# Reading a glycosyltransferase surface through minibinder mutations

The target is a glycosyltransferase from Bacillota, or possibly a single domain of one. The binder is a 67-residue miniprotein. Nothing here rests on binding measurements: every structure and every outcome is a prediction.

Target sequence: MSSNNIKRVIHVVSDMHRGGAETMIMNIYRNIDRNKIQFDFICHYSNKIKRVENDLDYENEILNLGGRIFRTPSLGTSNPLVYINNIKNILKDNGPFVAIHIHTNKQGGFPLLGARLAGIKNRIIHSHTTEWNFKNKLYSSILKFLINTNSTKFCACGKEAAINAFW

Starting binder: MLKYDKKDGFYEINSPQDVLEFYLMIASEDGPNIIAIEYFEDGKFVIEAFDKKGNLIYSGISKKLKR

A model of the two together, with the target as the first chain:
Amino acid sequence: MSSNNIKRVIHVVSDMHRGGAETMIMNIYRNIDRNKIQFDFICHYSNKIKRVENDLDYENEILNLGGRIFRTPSLGTSNPLVYINNIKNILKDNGPFVAIHIHTNKQGGFPLLGARLAGIKNRIIHSHTTEWNFKNKLYSSILKFLINTNSTKFCACGKEAAINAFW
Amino acid sequence: MLKYDKKDGFYEINSPQDVLEFYLMIASEDGPNIIAIEYFEDGKFVIEAFDKKGNLIYSGISKKLKR
């Protein structure tokens, strides 16, 4: 058959253990035409003491479906500038990607900025909660600014969640 | 990508091509800016896509997709 020009979308998740967001992503991935589009994943780990072995609830299935898994220290394990650069480098080194799809809720502006710096044109933020809770109004404004400035598409788990997260 | 401006109509999302078309609506430069994806306990999901003004552009519903 003629073409193997498969489009790749990379997802940024905390991890791919069982959860609501992860189950939704896998439901789409199982049912999409993978001859046309494939999913790759960036997952996060803590590096403070040791590398934690991941739970393979969805990771083996991702590999079996043709996806790739990249790992980077979490935002809390690194700092914002190092984190953004790590995301950018993964994207530049392993592309091309037609889109990046961010599932890290309120902190999603940091990987979105990394994606913009990597030249990814389609940058999707996805809220998986009805609302995001903030303890600090200034921090809230910074996070929302990063998201709104660096996203090209906005997804949510429902219309009300979209209103709460993005407006 | 299919555009549908009828607010009370739903496209069925049953085949791998249907899922691809819905997802490419999200993963493209064009099309709707806001997409709500509501996932239900029975594995059904509903998709509604809106323009910047809040107008419904696309709606779709999955039937029983394979897990």
């Amino acid at each position: 058959m003629s073409s193997n020009n498969i489009k790749r979308v990379i997802h940024v998740v905390s991890d791919m253990h069982r959860g609501g967001a992860e189950t939704m992503i896998m439901n789409i991935y199982r049912n999409i035409d993978r001859n046309k589009i494939q999913f790759d994943f960036i997952c996060h780990y803590s590096n403070k003491i040791k590398r934690v072995e991941n739970d393979l609830d969805y990771e083996n299935e991702i590999l079996n479906l043709g996806g790739r898994i990249f790992r980077t220290p979490s935002l809390g394990t690194s700092n914002p500038l190092v984190y953004i650069n790590n995301i950018k480098n993964i994207l530049k080194d392993n592309g091309p990607f037609v889109a990046i799809h961010i599932h890290t809720n309120k902190q999603g502006g940091f990987p979105l900025l990394g994606a913009r710096l990597a030249g990814i044109k389609n940058r999707i933020i996805h809220s998986h909660t009805t609302e995001w809770n903030f303890k600090n109004k200034l921090y809230s404004s910074i996070l929302k600014f990063l998201i709104n400035t660096n996203s090209t598409k906005f997804c949510a788990c429902g219309k009300e969640a979209a209103i709460n997260a993005f407006w | 990508m299919l555009k549908y401006d009828k607010k009370d109509g739903f496209y069925e999302i049953n085949s791998p091509q249907d899922v691809l078309e819905f997802y490419l609506m999200i993963a493209s430069e064009d099309g709707p800016n806001i997409i709500a994806i509501e996932y239900f306990e029975d594995g059904k999901f509903v998709i509604e896509a809106f323009d910047k003004k809040g107008n419904l552009i696309y709606s779709g519903i999955s039937k029983k997709l394979k897990r």

The site has two main parts. One is a largely hydrophobic patch that includes the target's Ile28, Ile32, Ile37 and Phe39, with His101 and Ile124 nearby. The starting binder lays its first helix here. The other is a target strand running from Lys153 to Ala156, which pairs with the binder's third strand through backbone hydrogen bonds.

Each variant is built on the running best and compared with it, beginning with the starting design.

## 1. Positions 20 and 67

Methionine in place of Leu20, with asparagine in place of Arg67, is predicted to be strongly deleterious. On the binder's helix, Leu20 rests against the target's Ile32, Asp33, Lys36 and Ile37, whereas Met20 reaches Ile28, Ile32 and Phe39. The binder shifts, and its Pro16 loses a backbone hydrogen bond to target Asp33.

Asn67, at the binder's tail, makes no lasting contact. Removing the arginine should ease repulsion from the target's Arg18 and Arg30, so the contacts leave this setback unexplained.

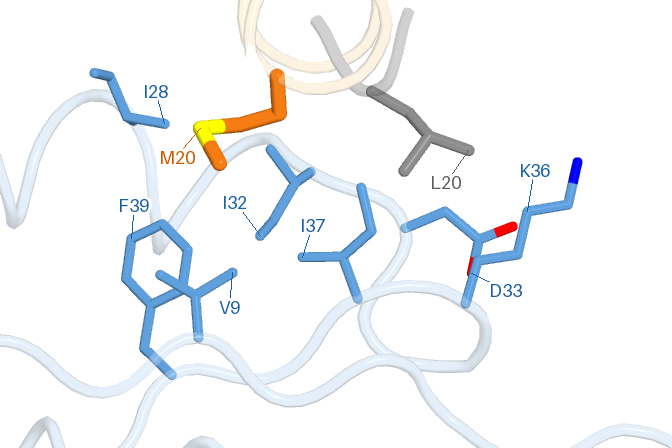
Methionine in place of Leu20 near target Ile28, Ile32 and Phe39, with the old side chain gray, the new one orange and target residues blue. Dashes in these pictures mark polar contacts in a single prediction; some don't hold up in repeat predictions, and the text doesn't count them.

## 2. Positions 19 and 26

This variant has serine in place of Val19 and valine in place of Ile26, and is predicted to be highly deleterious. Both original helix residues cover the target: Val19 lies on its Asn31 and Ile32, and Ile26 on its Ile124 and Cys155. The variant cannot be placed with confidence, perhaps because both replacements offer less hydrophobic surface.

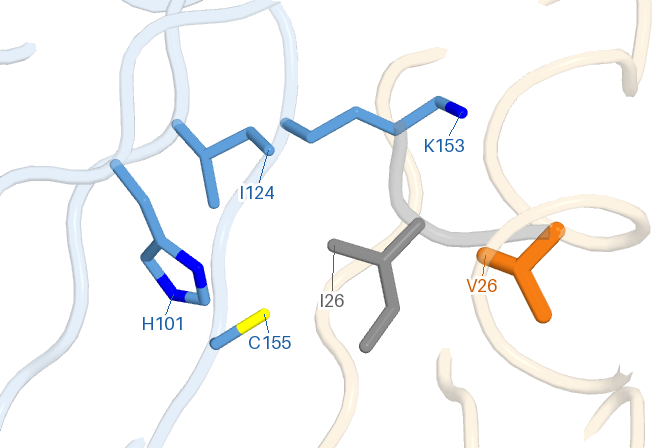
Valine in place of Ile26, overlaid on the earlier pose, beside target Ile124 and Cys155.

## 3. Positions 35 and 39

Aspartate in place of Ile35 and asparagine in place of Tyr39 are together predicted to be severely deleterious. Both sit on the binder's third strand. Ile35 pairs with the backbone of target Phe154 and Ala156 and covers Cys155, while Tyr39 lies over target Thr23, Met24 and Asn27, hydrogen bonding to the last. No reliable pose emerges. Burying a charge and giving up an aromatic ring could each be costly.

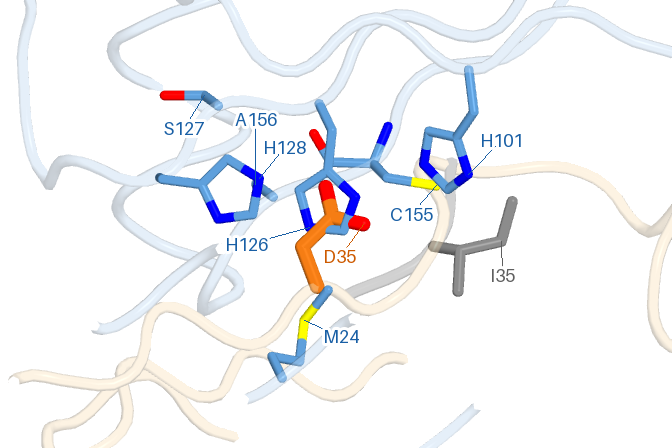
Aspartate in place of Ile35, overlaid on the earlier pose, near target His126, Cys155 and Ala156.

## 4. Positions 16 and 28

With valine in place of Pro16 and glycine in place of Ser28, the predicted effect is strongly deleterious. The original residues lie at opposite ends of the binder's helix, making backbone hydrogen bonds to target Asp33 and Lys153, respectively. The variant's placement is uncertain. Proline restrains a backbone and glycine loosens one, so added flexibility may be involved.

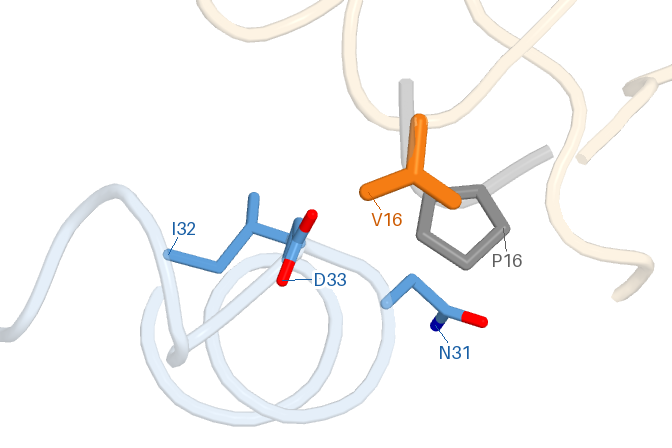
Valine in place of Pro16 beside target Asn31, Ile32 and Asp33.

## 5. Positions 26 and 50

Next come tyrosine in place of Ile26 and tryptophan in place of Phe50, a pair predicted to be very deleterious. Ile26 sits against target Ile124 and Cys155, and Phe50, on the binder's fourth strand, leans on target Lys159. Either larger ring might crowd its neighbors, but without a dependable pose that remains a guess.

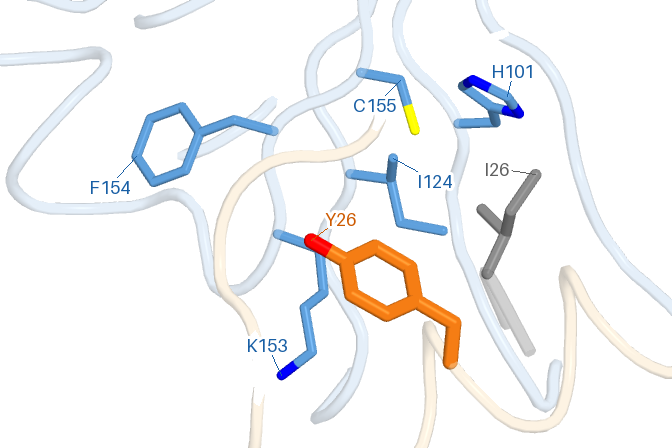
Tyrosine in place of Ile26 among target His101, Ile124 and Cys155.

## 6. Positions 26 and 38

Leucine in place of Ile26, plus leucine in place of Glu38, is predicted to be deleterious by a wide margin. Leu26 keeps target Cys155 but lets go of Ile124. On the binder's third strand, Glu38 only grazes target Cys157, whereas Leu38 touches Cys155 and pairs with the backbone of Ala156.

Elsewhere, binder Pro16 loses target Asp33, and binder Val19 loses target Asn31. The new strand contacts may fail to make up for what the helix surrenders.

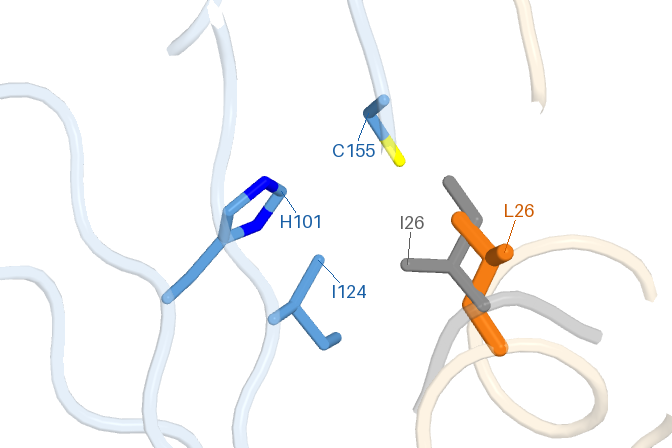
Leucine in place of Ile26 with target His101, Ile124 and Cys155.

## 7. Positions 35 and 52

The prediction for methionine in place of Ile35 and isoleucine in place of Lys52 is strongly deleterious. The binder's Lys52 is a loop residue with no persistent target contact, while Ile35 lies within the strand pairing, over target Cys155. The complex has no convincing arrangement. Methionine preserves hydrophobicity, so shape may matter at 35, although the loop mutation could also contribute.

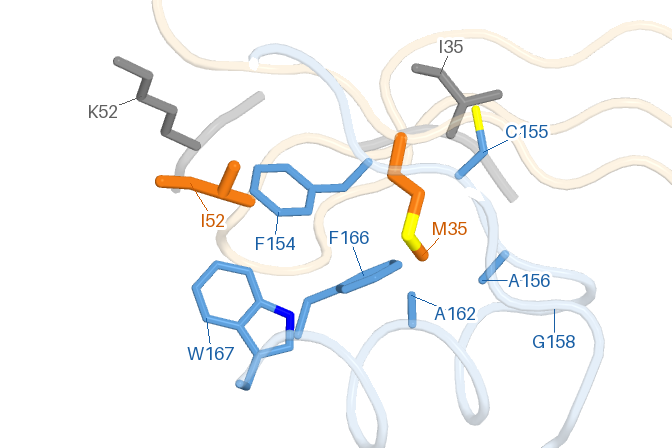
Methionine in place of Ile35 and isoleucine in place of Lys52, overlaid on the earlier pose, with target Phe154, Cys155, Ala156 and Trp167.

## 8. Positions 20 and 27

Methionine in place of Leu20, with valine in place of Ala27, is predicted to be beneficial. Met20 trades Leu20's contacts with target Asp33 and Lys36 for Ile28 and Phe39, keeping Ile32 and Ile37. Further along the helix, Ala27 merely brushes the target, but the larger Val27 settles against its Ile124 and Lys153. As the binder shifts, its Pro16 moves onto target Ile28 and Asn31, and its Gln17 hydrogen bonds to the backbone of target Asp33.

Fuller hydrophobic packing is a plausible explanation. Yet Met20 and a similar shift also appear in variant 1, so its partner mutation seems to matter. Both mutations carry forward as the new running best.

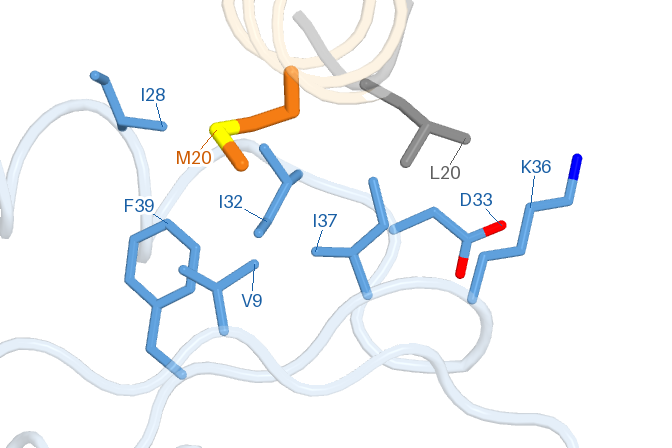
Methionine in place of Leu20 among target Ile28, Ile32, Ile37 and Phe39.

## 9. Positions 16 and 34

Histidine in place of Pro16 and tyrosine in place of Ile34 are jointly predicted to be beneficial. His16 keeps proline's contacts with target Ile28 and Asn31. On the binder's third strand, Ile34 touches target Trp167, whereas Tyr34 lies against Phe154, an aromatic partner that may suit its ring.

The binder's Tyr39 and Phe45 also pick up target Met24, and Tyr39 regains its hydrogen bond to target Asn27, though binder Ile37 loses a backbone bond to target Gly158. Neither mutation can be credited separately, and both join the running best.

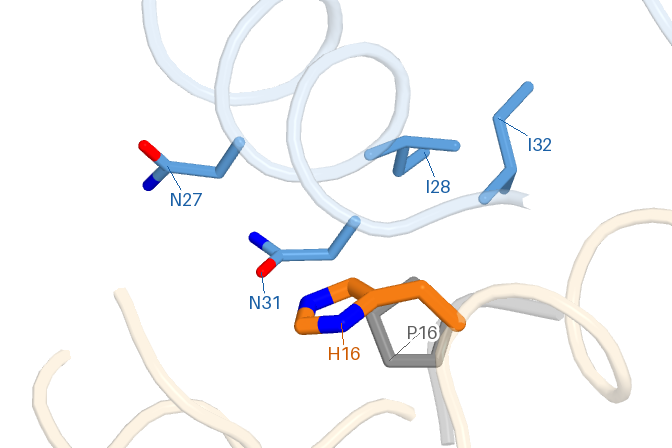
Histidine in place of Pro16 beside target Ile28 and Asn31.

## 10. Positions 36 and 38

Serine in place of Ala36, alongside glutamine in place of Glu38, is predicted to be markedly deleterious. Ser36 keeps alanine's contact with target Gly158 and adds a hydrogen bond to its backbone. Gln38, like the glutamate, hardly reaches the target. The binder moves, however, parting His16 from target Ile28 and Gln17 from target Asp33. Those helix losses may outweigh the new bond.

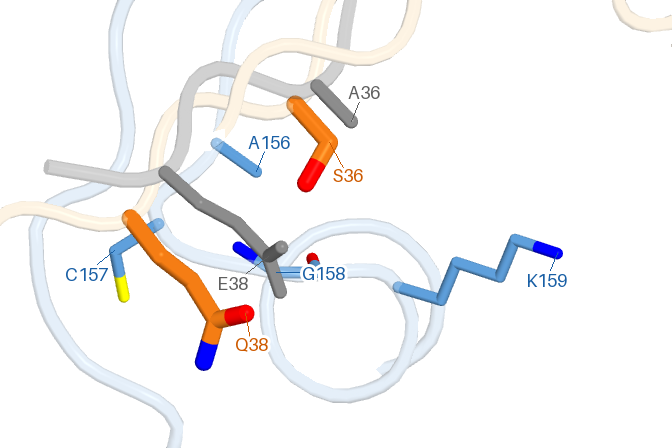
Serine in place of Ala36 and glutamine in place of Glu38 near target Cys157 and Gly158.

## 11. Positions 36 and 39

Here serine in place of Ala36 comes with glutamate in place of Tyr39, and the result is predicted to be highly deleterious. Ser36 again bonds to the backbone of target Gly158. Glu39 preserves tyrosine's contact with target Met24 and hydrogen bond to Asn27, so the contacts offer no obvious cause. One possibility is that shedding water from these more polar groups costs more than their bonds repay.

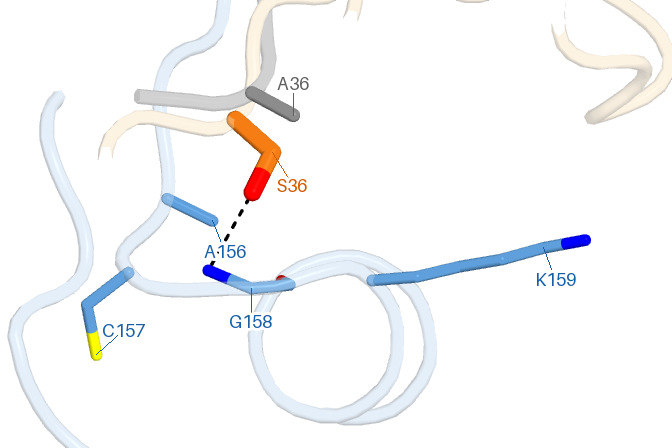
Serine in place of Ala36 beside target Ala156 through Lys159.

## 12. Positions 20 and 45

A strongly deleterious effect is predicted for glutamine in place of Met20 with tyrosine in place of Phe45. Gln20 bonds to the backbone of target Asp33 and stays on Ile32 and Ile37, but gives up Ile28 and Phe39. On the binder's fourth strand, Phe45 covers target Met24 and Ile28, which Tyr45 only skims. The binder shifts, and its Gln17 loses target Asp33. Both mutations add polarity where the target probably prefers nonpolar partners.

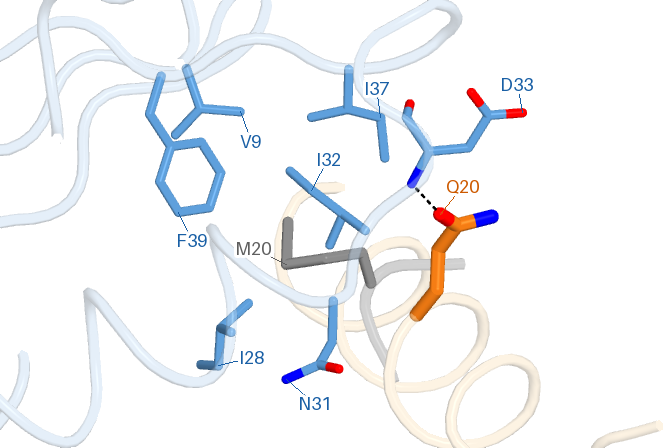
Glutamine in place of Met20 near target Ile28, Ile32, Asp33 and Phe39.

## 13. Positions 35 and 50

Valine in place of Ile35, combined with aspartate in place of Phe50, is predicted to be severely deleterious. In the running best, Ile35 contacts target Lys153 and Cys155, and Phe50 lies on target Lys159. Aspartate could in principle pair with that lysine, but no trustworthy pose results. Both replacements remove hydrophobic bulk, which may matter more.

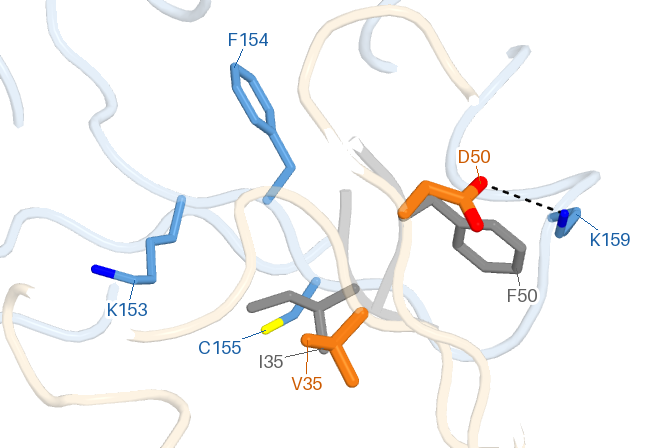
Valine in place of Ile35 and aspartate in place of Phe50, with target Lys153, Cys155 and Lys159.

## 14. Positions 16 and 28

The variant with leucine in place of His16 and tyrosine in place of Ser28 is predicted to be very deleterious. His16 rests on target Ile28 and Asn31, while the binder's Ser28 now only brushes target Asn122. The pose is unresolved, leaving the cause open. Both variants that mutate this pair of positions fare poorly, so the effects cannot be separated.

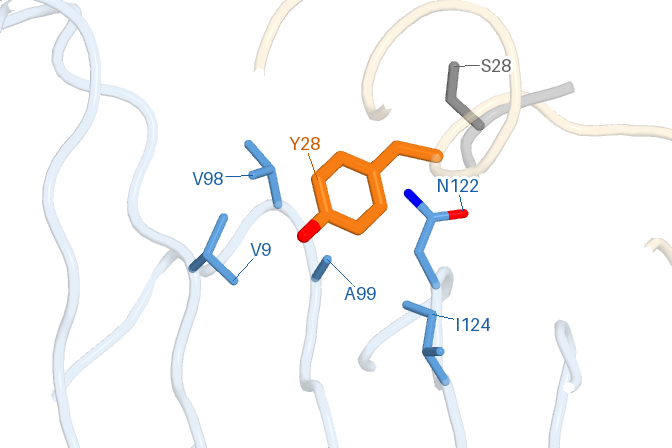
Tyrosine in place of Ser28, overlaid on the earlier pose, near target Val98, Asn122 and Ile124.

## 15. Positions 26 and 35

Valine in place of Ile26 and leucine in place of Ile35 are predicted to be sharply deleterious. Position 26 scarcely touches target Lys153 with either side chain. Leu35 retains the backbone pairing and the contact with target Cys155, but loses Lys153. So small a difference hardly explains the outcome, though isoleucine's branching next to the backbone generally suits strands better than leucine's shape does.

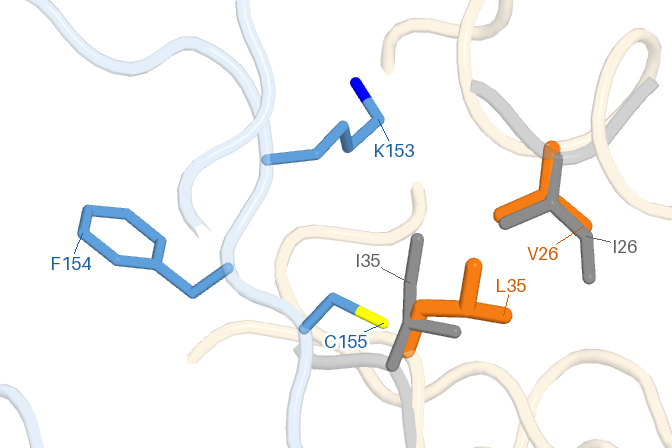
Leucine in place of Ile35 and valine in place of Ile26 beside target Lys153, Phe154 and Cys155.

## 16. Positions 33 and 38

With tyrosine in place of Asn33 and tyrosine in place of Glu38, the binder changes in a way predicted to be strongly deleterious. Tyr33 still touches target Phe154 but lacks the backbone hydrogen bond that Asn33 makes to it. Tyr38 reaches target Gly158, where glutamate only grazes Cys157. The pose shifts, and binder His16 and Gln17 lose target Ile28 and Asp33, respectively. Fraying the strand pairing may unsettle the helix too.

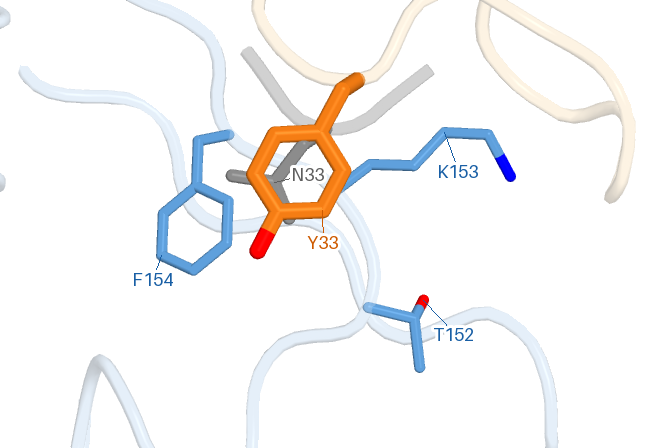
Tyrosine in place of Asn33 next to target Thr152, Lys153 and Phe154.

## 17. Positions 26 and 38

Arginine in place of Ile26, together with lysine in place of Glu38, is predicted to be highly deleterious. The original residues make only glancing contact, with target Lys153 and Cys157 respectively, yet the variant finds no credible pose. Added positive charge may be unwelcome along a stretch flanked by the target's Lys153 and Lys159.

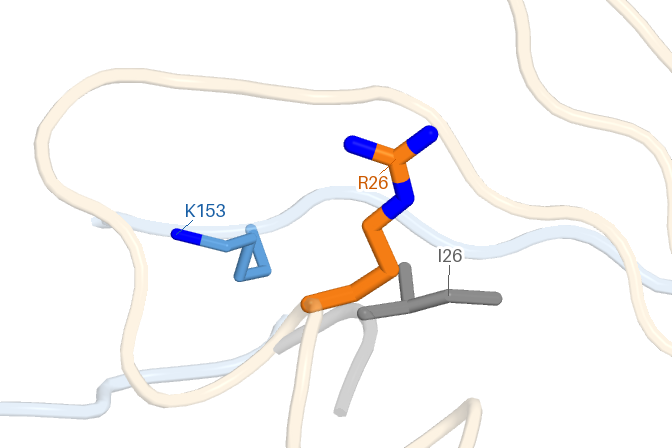
Arginine in place of Ile26 beside target Lys153.

## 18. Positions 17 and 23

For methionine in place of Gln17 and tryptophan in place of Tyr23, the predicted outcome is strongly deleterious. Met17 spreads over target Ile32, Asp33, Lys36 and Ile37, but cannot make glutamine's hydrogen bond to the Asp33 backbone. Trp23 reaches target Val9, Ala99 and Ile124 and still touches His101, but loses tyrosine's hydrogen bond to it.

Binder Pro32 and Ile35 also lose target Lys153, and binder Ile37 loses target Cys155. The bulkier helix face seems to come at the expense of polar anchors and the neighboring strand.

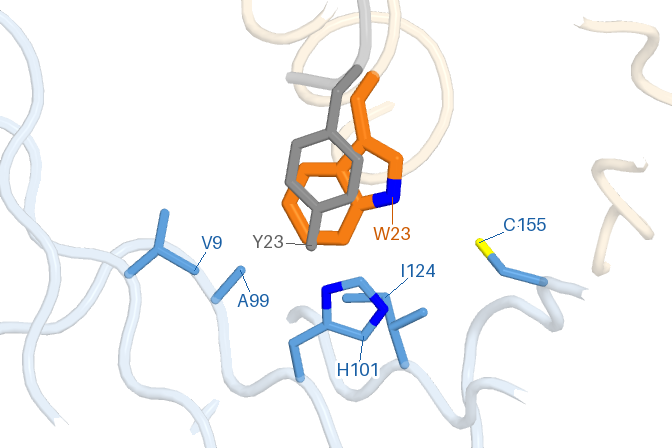
Tryptophan in place of Tyr23 among target Val9, Ala99, His101 and Ile124.

## The final design

The overall best is variant 9, carrying His16, Met20, Val27 and Tyr34. It is predicted to be a large improvement on the start, with a confidently modelled interface.

Final binder: MLKYDKKDGFYEINSHQDVMEFYLMIVSEDGPNYIAIEYFEDGKFVIEAFDKKGNLIYSGISKKLKR

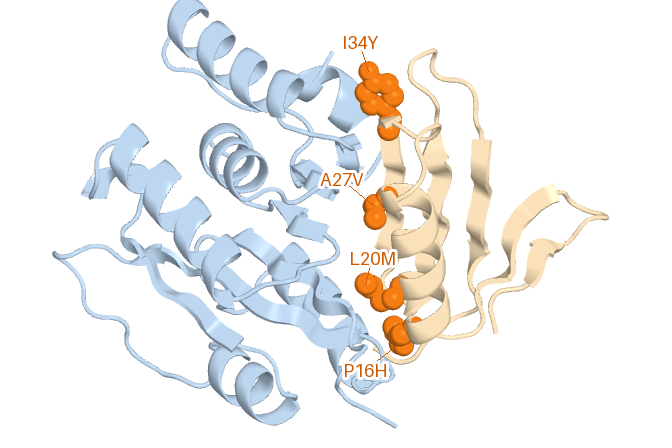
The final complex, with the target pale blue, the binder pale orange and side chains that differ from the start as orange spheres.

## What this target wants

Because mutations come in pairs, these preferences are inferences. On the binder's helix, the predictions favor hydrophobic packing combined with hydrogen bonds. Met20 covers the target's Ile28, Ile32, Ile37 and Phe39, and is favored alongside Val27, which meets target Ile124 and Lys153. His16 lies on target Ile28 and Asn31, while Gln17 and Tyr23 supply bonds to target Asp33 and His101.

Along the binder's third strand, the predictions favor intact backbone pairing from Asn33, Ile35 and Ile37 to target Phe154 and Ala156, with an aromatic residue at 34 and a small nonpolar one at 36. The rings of binder Tyr39, Phe45 and Phe50 complete the interface, the first two on target Met24 and the last on target Lys159.

Every variant that replaces binder Ile26, Ile35 or Glu38 fares much worse, even with conservative substitutions, so keeping them is the safer choice. The predictions also argue against putting polar or charged groups at hydrophobic contacts, and against adding bulk at the cost of existing hydrogen bonds.